Designing a minibinder for a Cytophagales anti-sigma factor antagonist

How do you cover a protein surface that is oily in some places and charged in others? Hydrophobic side chains favor burial, while charged ones pay a price for leaving water. A mostly helical site on an anti-sigma factor antagonist from Cytophagales poses this problem, with leucines and isoleucines lying beside several glutamates.

The target sequence is: MVEISTKEEADYCLIEVNGEVDASSSIELDDAIKAALEKKLNLLIDLQKLDYISSAGLGVFISYLEEFKENERKMILFGLQPKVREVFEILGLQHIIKMVDTKSEGIDAV

The starting design, an 85-residue minibinder, is: DDDDDEAIKIAMKALPQYKKIIKKLVKAFKKSKSKKTRKLILKAIKDLIALLADLLEALKGSELYDEIKEIIRDEFKDFFEELAQ

Structure prediction before any mutation:
Amino acid sequence: MVEISTKEEADYCLIEVNGEVDASSSIELDDAIKAALEKKLNLLIDLQKLDYISSAGLGVFISYLEEFKENERKMILFGLQPKVREVFEILGLQHIIKMVDTKSEGIDAV
Amino acid sequence: DDDDDEAIKIAMKALPQYKKIIKKLVKAFKKSKSKKTRKLILKAIKDLIALLADLLEALKGSELYDEIKEIIRDEFKDFFEELAQ
Repeated sequence: MVEISTKEEADYCLIEVNGEVDASSSIELDDAIKAALEKKLNLLIDLQKLDYISSAGLGVFISYLEEFKENERKMILFGLQPKVREVFEILGLQHIIKMVDTKSEGIDAV
Repeated sequence: DDDDDEAIKIAMKALPQYKKIIKKLVKAFKKSKSKKTRKLILKAIKDLIALLADLLEALKGSELYDEIKEIIRDEFKDFFEELAQ
């Protein structure tokens, strides 16, 4: 079960993810990221309340890396809980996905 | 149970092949000028990352988890660093 909310700010779009991203709920995450990209906004993704992410959810982030780069926009994740961050780090994803600790760090990196 | 253990052993033997495949994909990604080709290669990289994530999930709680975790971390990190550049 996931709850995803989107808020547009002047310089970026904020997506908040609450709960668990599995194969079915990764579609909602995909839709939210796609919408931000279509508006040509930089994207901050708040993962402070993300409790679990499946391989399908990880794949959503990976699938957008080239498109954000091609549109000269940034996708920045922040607030990963330690247990979820460990999965990202074991897989080396911190090297290809921009991840910061806090929202203010994410805004600074936009 | 014995079938699950055998499947895990087979997956572990495949890790060197996955490393080879990822290395080739990252090299091809960095060389490609085609938007379509880069997206296909990134999809293939994503699929291999998903297989590694599924392997880690399957090994969670086993005696092999810490060992496989470190193999993946050490052996695959250079490729993703290269991909990011």

All structures and binding effects described here are computed, not measured. Each round applies one or more edits to the binder that is the running best.

Round 1. Phe80Met seems, in the prediction, to help binding greatly. The starting design has no reliable placement on the target, whereas the variant settles with Met80, in its third helix, against target Gly92 and His95. A flexible methionine may fit where a rigid ring cannot, though there is no earlier pose to compare. This becomes the running best.

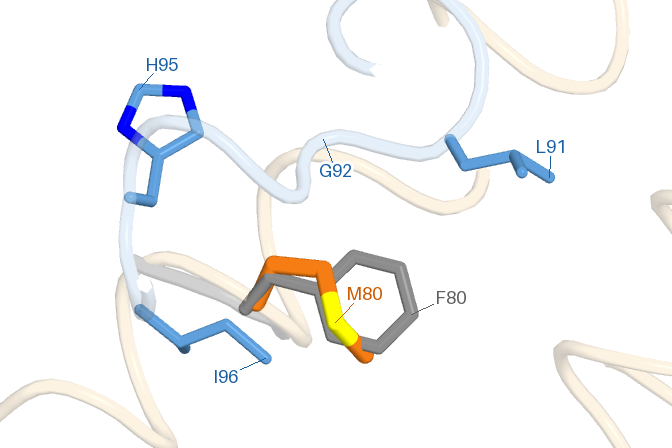
Phe80Met, with the old side chain in gray, the new one in orange, and target Leu91, Gly92, His95 and Ile96 in blue. In every panel, a dashed line is a polar contact in that particular model; the description keeps to bonds found in a majority of the models.

Round 2. The Ala84Met variant is predicted to bind far more weakly. Alanine, at the end of helix 3, rests against target His95 and Ile96, while methionine keeps only Ile96. The longer side chain probably lacks room, so alanine stays.

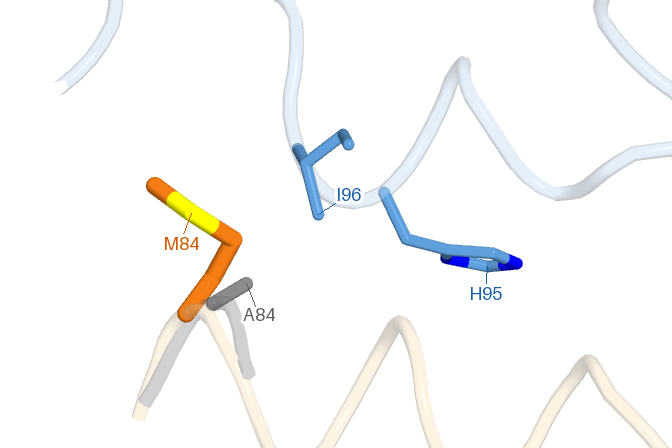
Ala84Met beside target His95 and Ile96.

Round 3. With Ala50Gly, the binder is expected to bind about as strongly as the running best. Both residues only graze target Ser55 from helix 2, suggesting that alanine's methyl group contributes little. The edit is not kept.

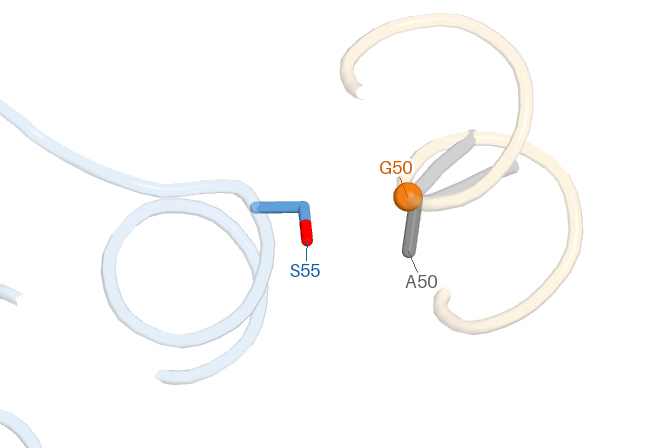
Ala50Gly beside target Ser55.

Round 4. Following Ala50Thr and Glu81Ile, the modelled complex shows improved binding. Threonine packs against target Ser55, which alanine hardly reaches, and isoleucine in helix 3 takes over glutamate's contact with target His95. Binder Phe29, in helix 1, also meets target Glu66. Fuller packing may explain the gain, but neither edit can be credited alone. Both are carried forward.

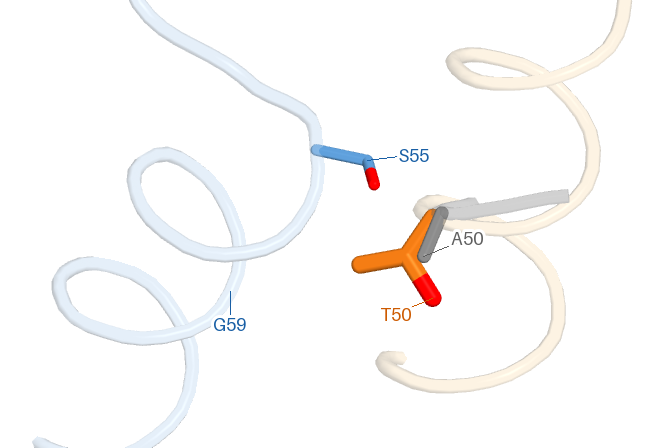
Ala50Thr with target Ser55 and Gly59.

Round 5. With Arg38Val, predicted engagement with the target fades sharply. Arginine in helix 2 forms a salt bridge with target Glu66, despite the positive charge of target Lys69 nearby. Valine still touches Glu66 but cannot pair with its charge, a likely cause of the drop. The salt bridge from binder Lys39 to target Glu70 also disappears, and new contacts with target Leu58 and Leu91 do not compensate. Arginine stays.

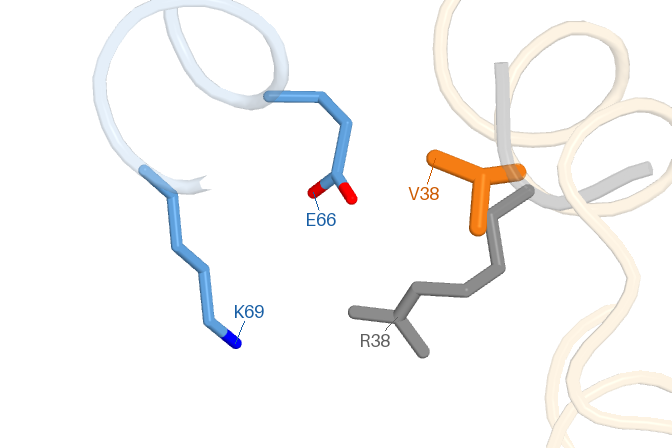
Arg38Val with target Glu66 and Lys69.

Round 6. The computed verdict on Arg73Ile is strongly destabilizing for binding. Both side chains lie against target Ile90 from helix 3, and the only contact lost is between binder Phe29 and target Glu66. That hardly explains so large a drop. The edit is discarded.

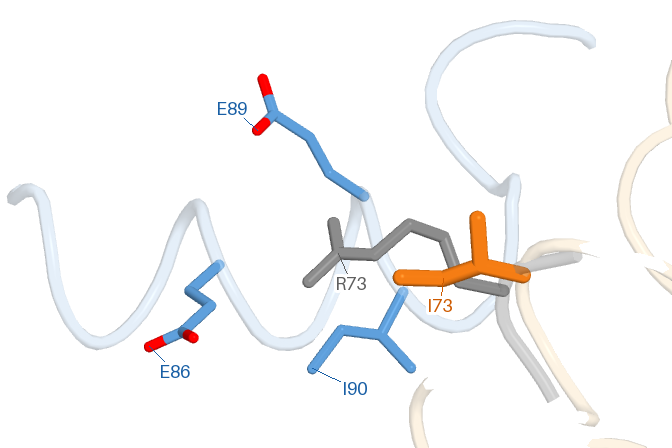
Arg73Ile with target Glu86, Glu89 and Ile90.

Round 7. Ile49Leu appears to hurt predicted binding badly. From helix 2, isoleucine reaches target Ile62, Leu91 and Leu93, while leucine reaches only Ile62. Binder Phe29, Leu56 and Ala84 lose contacts too. Since these isomers are similarly oily, the position of the branch probably matters to this hydrophobic patch. Isoleucine stays.

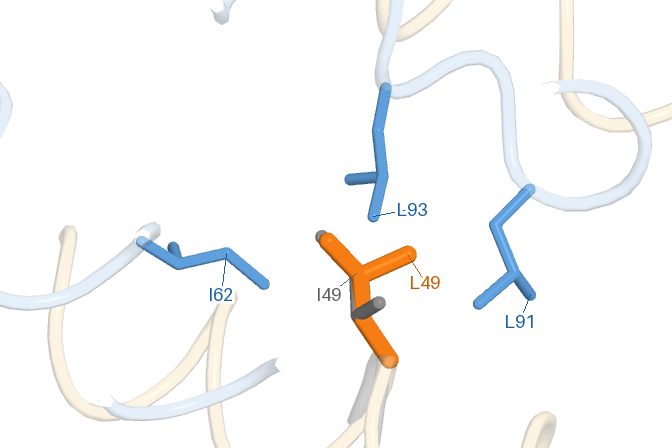
Ile49Leu with target Ile62, Leu91 and Leu93.

Round 8. All told, the variant combining Leu42Tyr, Leu56Met and Met80Trp is predicted to bind far more weakly. In helix 2, tyrosine presses on target Leu65, which leucine only brushes, and methionine preserves contact with target Ile90 and Leu91. Tryptophan keeps the partners of Met80 and adds packing and a backbone hydrogen bond to target Leu91. However, binder Lys39 loses its salt bridge, and binder Ala84 its packing against target Ile96. Added bulk may shift the helices, though no single edit can be blamed. None is kept.

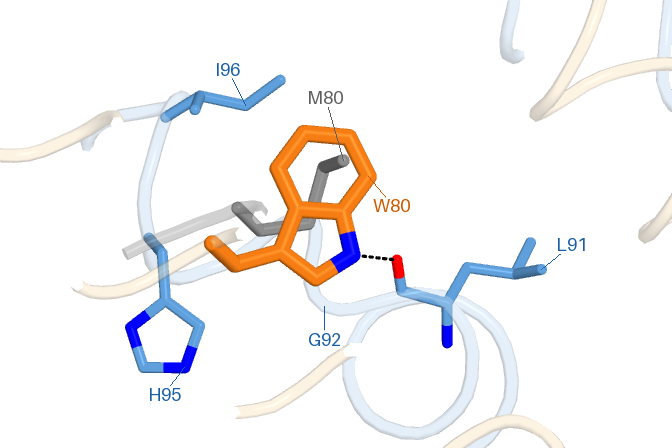
Met80Trp with target Leu91, Gly92, His95 and Ile96.

Round 9. With Leu56Phe, the binder is computed to bind much more weakly than the running best. Leucine in helix 2 nestles against target Ile90 and Leu91, whereas the variant cannot be placed with any confidence. The ring may be too bulky for this spot, and leucine stays.

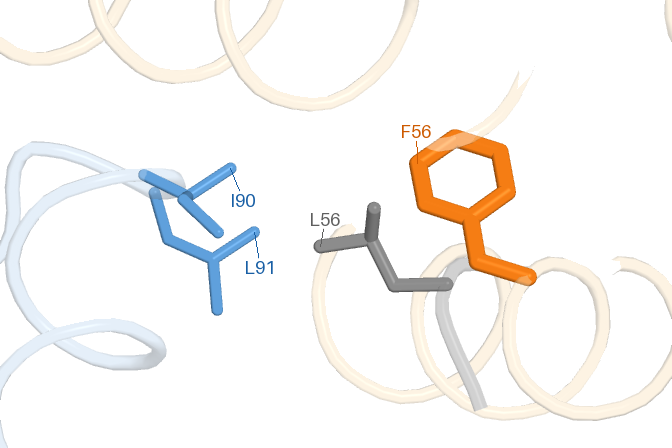
Leu56Phe, laid onto the earlier design's pose, with target Ile90 and Leu91.

Round 10. Following Leu83Phe, the modelled complex shows impaired binding. Either residue contacts target Ile96 from helix 3, but with phenylalanine, binder Ile49 loses target Leu91 and binder Ala84 loses target Ile96. The ring plausibly nudges other side chains out of place. The edit is dropped.

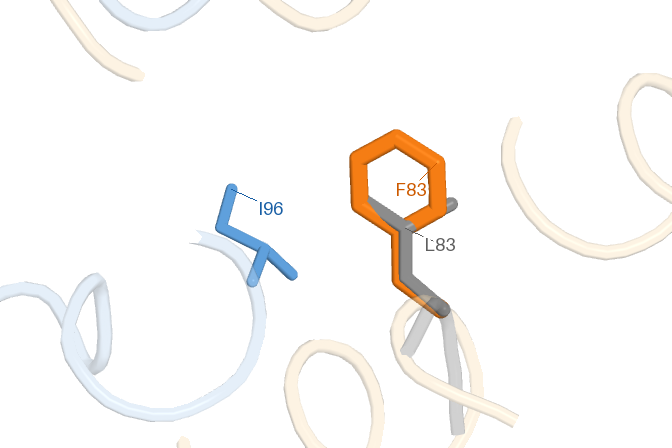
Leu83Phe beside target Ile96.

Round 11. The Lys35Arg variant's predicted engagement remains roughly steady. Both residues lean on target Glu70 from helix 2 and carry a positive charge, which may make them interchangeable. Binder Phe29 loses target Glu66 at little apparent cost. The running best is unchanged.

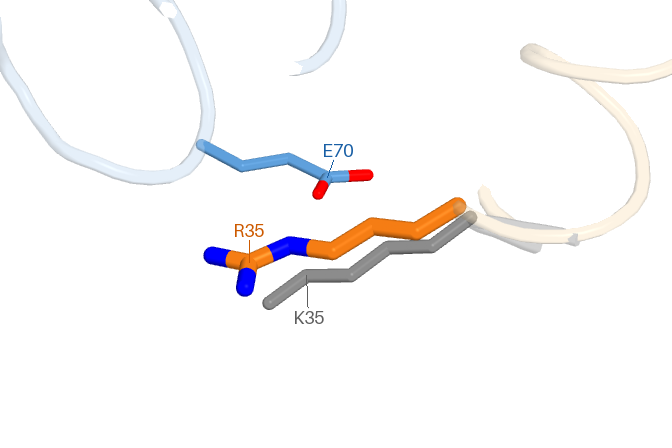
Lys35Arg beside target Glu70.

Round 12. Together, Lys39Arg, Ala44Gly and Lys60Gln are computed to be stabilizing for binding. Arginine in helix 2 retains the salt bridge to target Glu70. Binder positions 44, in the same helix, and 60, in a loop, have no lasting target contact before or after. Elsewhere, binder Glu57 gains a hydrogen bond and packing with target Tyr52, while binder Leu56 loses target Leu91. A small repositioning may be responsible, but the edits' effects cannot be separated. All three are carried forward.

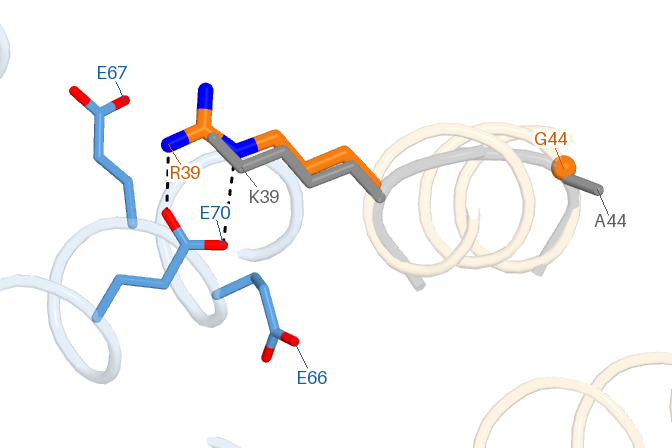
Lys39Arg and Ala44Gly with target Glu66, Glu67 and Glu70.

Round 13. Arg38Gln seems to hurt binding in the prediction. Glutamine removes the like-charge encounter with target Lys69, but it gives up the salt bridge and scarcely reaches target Glu66. As with valine, the lost attraction appears to outweigh any relief from repulsion. Arginine stays.

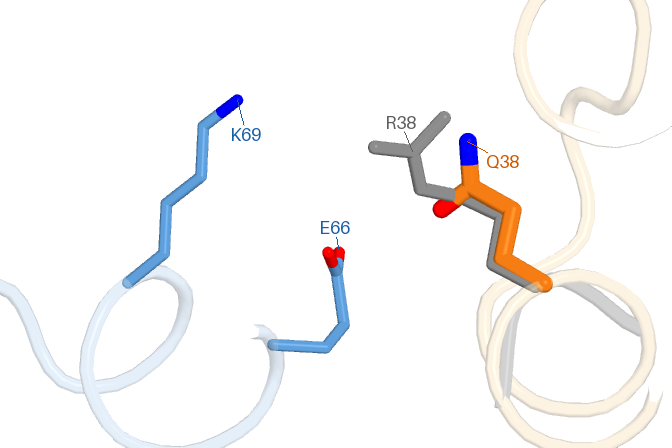
Arg38Gln with target Glu66 and Lys69.

Round 14. The Lys69Tyr variant is expected to bind far more weakly. The binder's Lys69, in helix 3, forms a salt bridge with target Glu86 and lies along target Ile90. Tyrosine keeps the packing and offers Glu86 a hydrogen bond, apparently a poor substitute for an opposite charge. The edit is discarded.

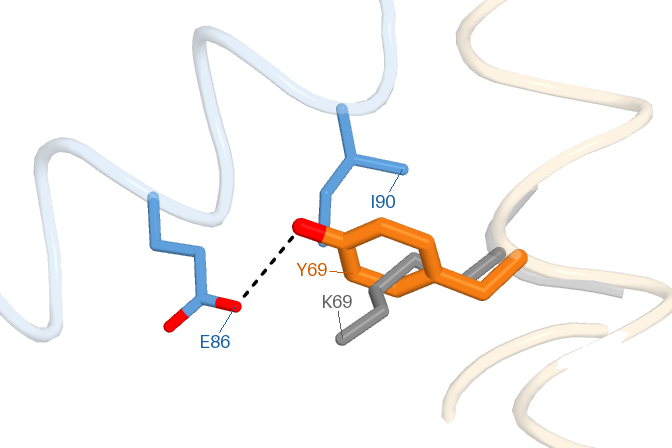
Binder edit Lys69Tyr with target Glu86 and Ile90.

Round 15. With Arg38Gln, Leu52Glu and Lys77Arg, predicted binding is far weaker than for the running best. Glutamine again forfeits the salt bridge to target Glu66. Before and after, binder position 52 in helix 2 only skims target Leu91, and position 77 in helix 3 only skims target His95. The drop exceeds that for Arg38Gln alone, perhaps because glutamate brings a charge near oily surface. None of the edits is kept.

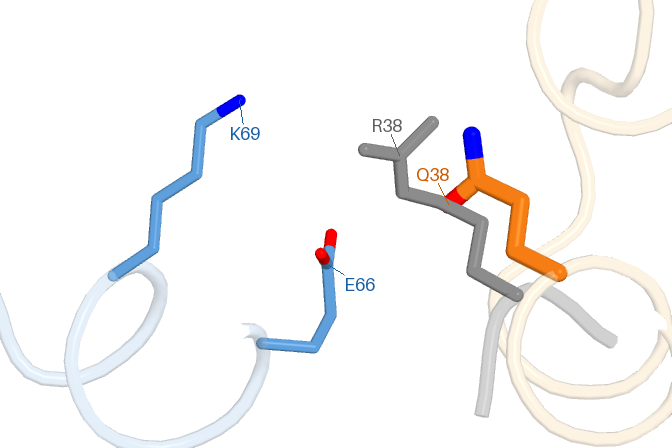
Arg38Gln beside target Glu66 and Lys69.

Round 16. Following Leu59Ala, the modelled complex shows improved binding. Neither residue at this helix 2 position makes a consistent target contact, and binder Ile49 even loses target Leu91. The contacts do not explain the gain. The edit joins the running best.

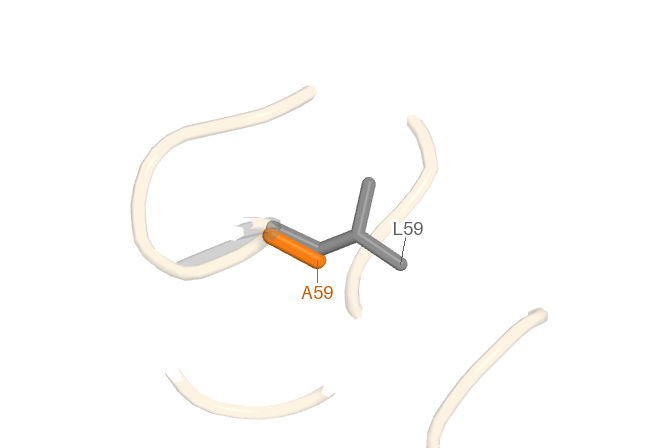
Leu59Ala, with no target residue close enough to be drawn.

Round 17. With Ala84Gly, predicted engagement intensifies. By now alanine only brushes target His95 and Ile96, and glycine does the same. The contacts offer no clear reason, although a preference for little bulk at the end of helix 3 would also fit the methionine result. The edit is kept.

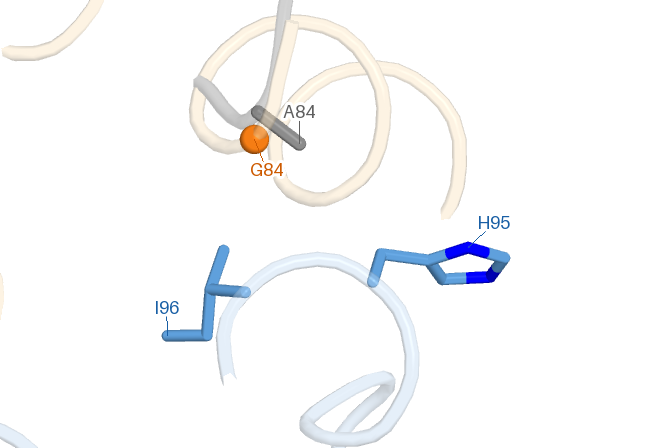
Ala84Gly beside target His95 and Ile96.

The overall best design carries Lys39Arg, Ala44Gly, Ala50Thr, Leu59Ala, Lys60Gln, Phe80Met, Glu81Ile and Ala84Gly. It has a confidently modelled interface and is predicted to bind far better than the start.

Its sequence is: DDDDDEAIKIAMKALPQYKKIIKKLVKAFKKSKSKKTRRLILKGIKDLITLLADLLEAAQGSELYDEIKEIIRDEFKDFMIELGQ

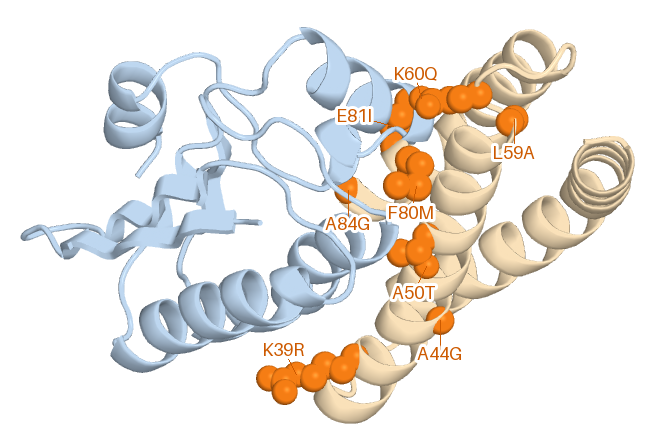
The whole final complex, with the target in pale blue, the binder in pale orange, and side chains that differ from the start as orange spheres.

So what does this target want? Over its hydrophobic surface, the predictions favor closely fitted, nonaromatic side chains. Binder Ile49 meets target Ile62 and Leu93, while binder Leu56 and Ile72 together cover target Ile90 and Leu91. Binder Met80, Ile81 and Leu83 share the patch formed by target Gly92, His95 and Ile96.

Opposite the glutamates, the predictions favor positive charge: binder Arg38 for target Glu66, and binder Arg39 for target Glu70. They also prefer lysine to tyrosine at binder position 69, although the final model shows only its packing against target Ile90. Polar contacts complete the interface, with binder Thr50 and Asp54 at target Ser55, and binder Glu57 at target Tyr52.

Finally, the predictions favor small residues at binder positions 59 and 84. They argue against removing the charge at 38, placing phenylalanine at 56, 80 or 83, and using isoleucine at 73. Even a swap as modest as isoleucine to leucine at 49 is predicted to be costly.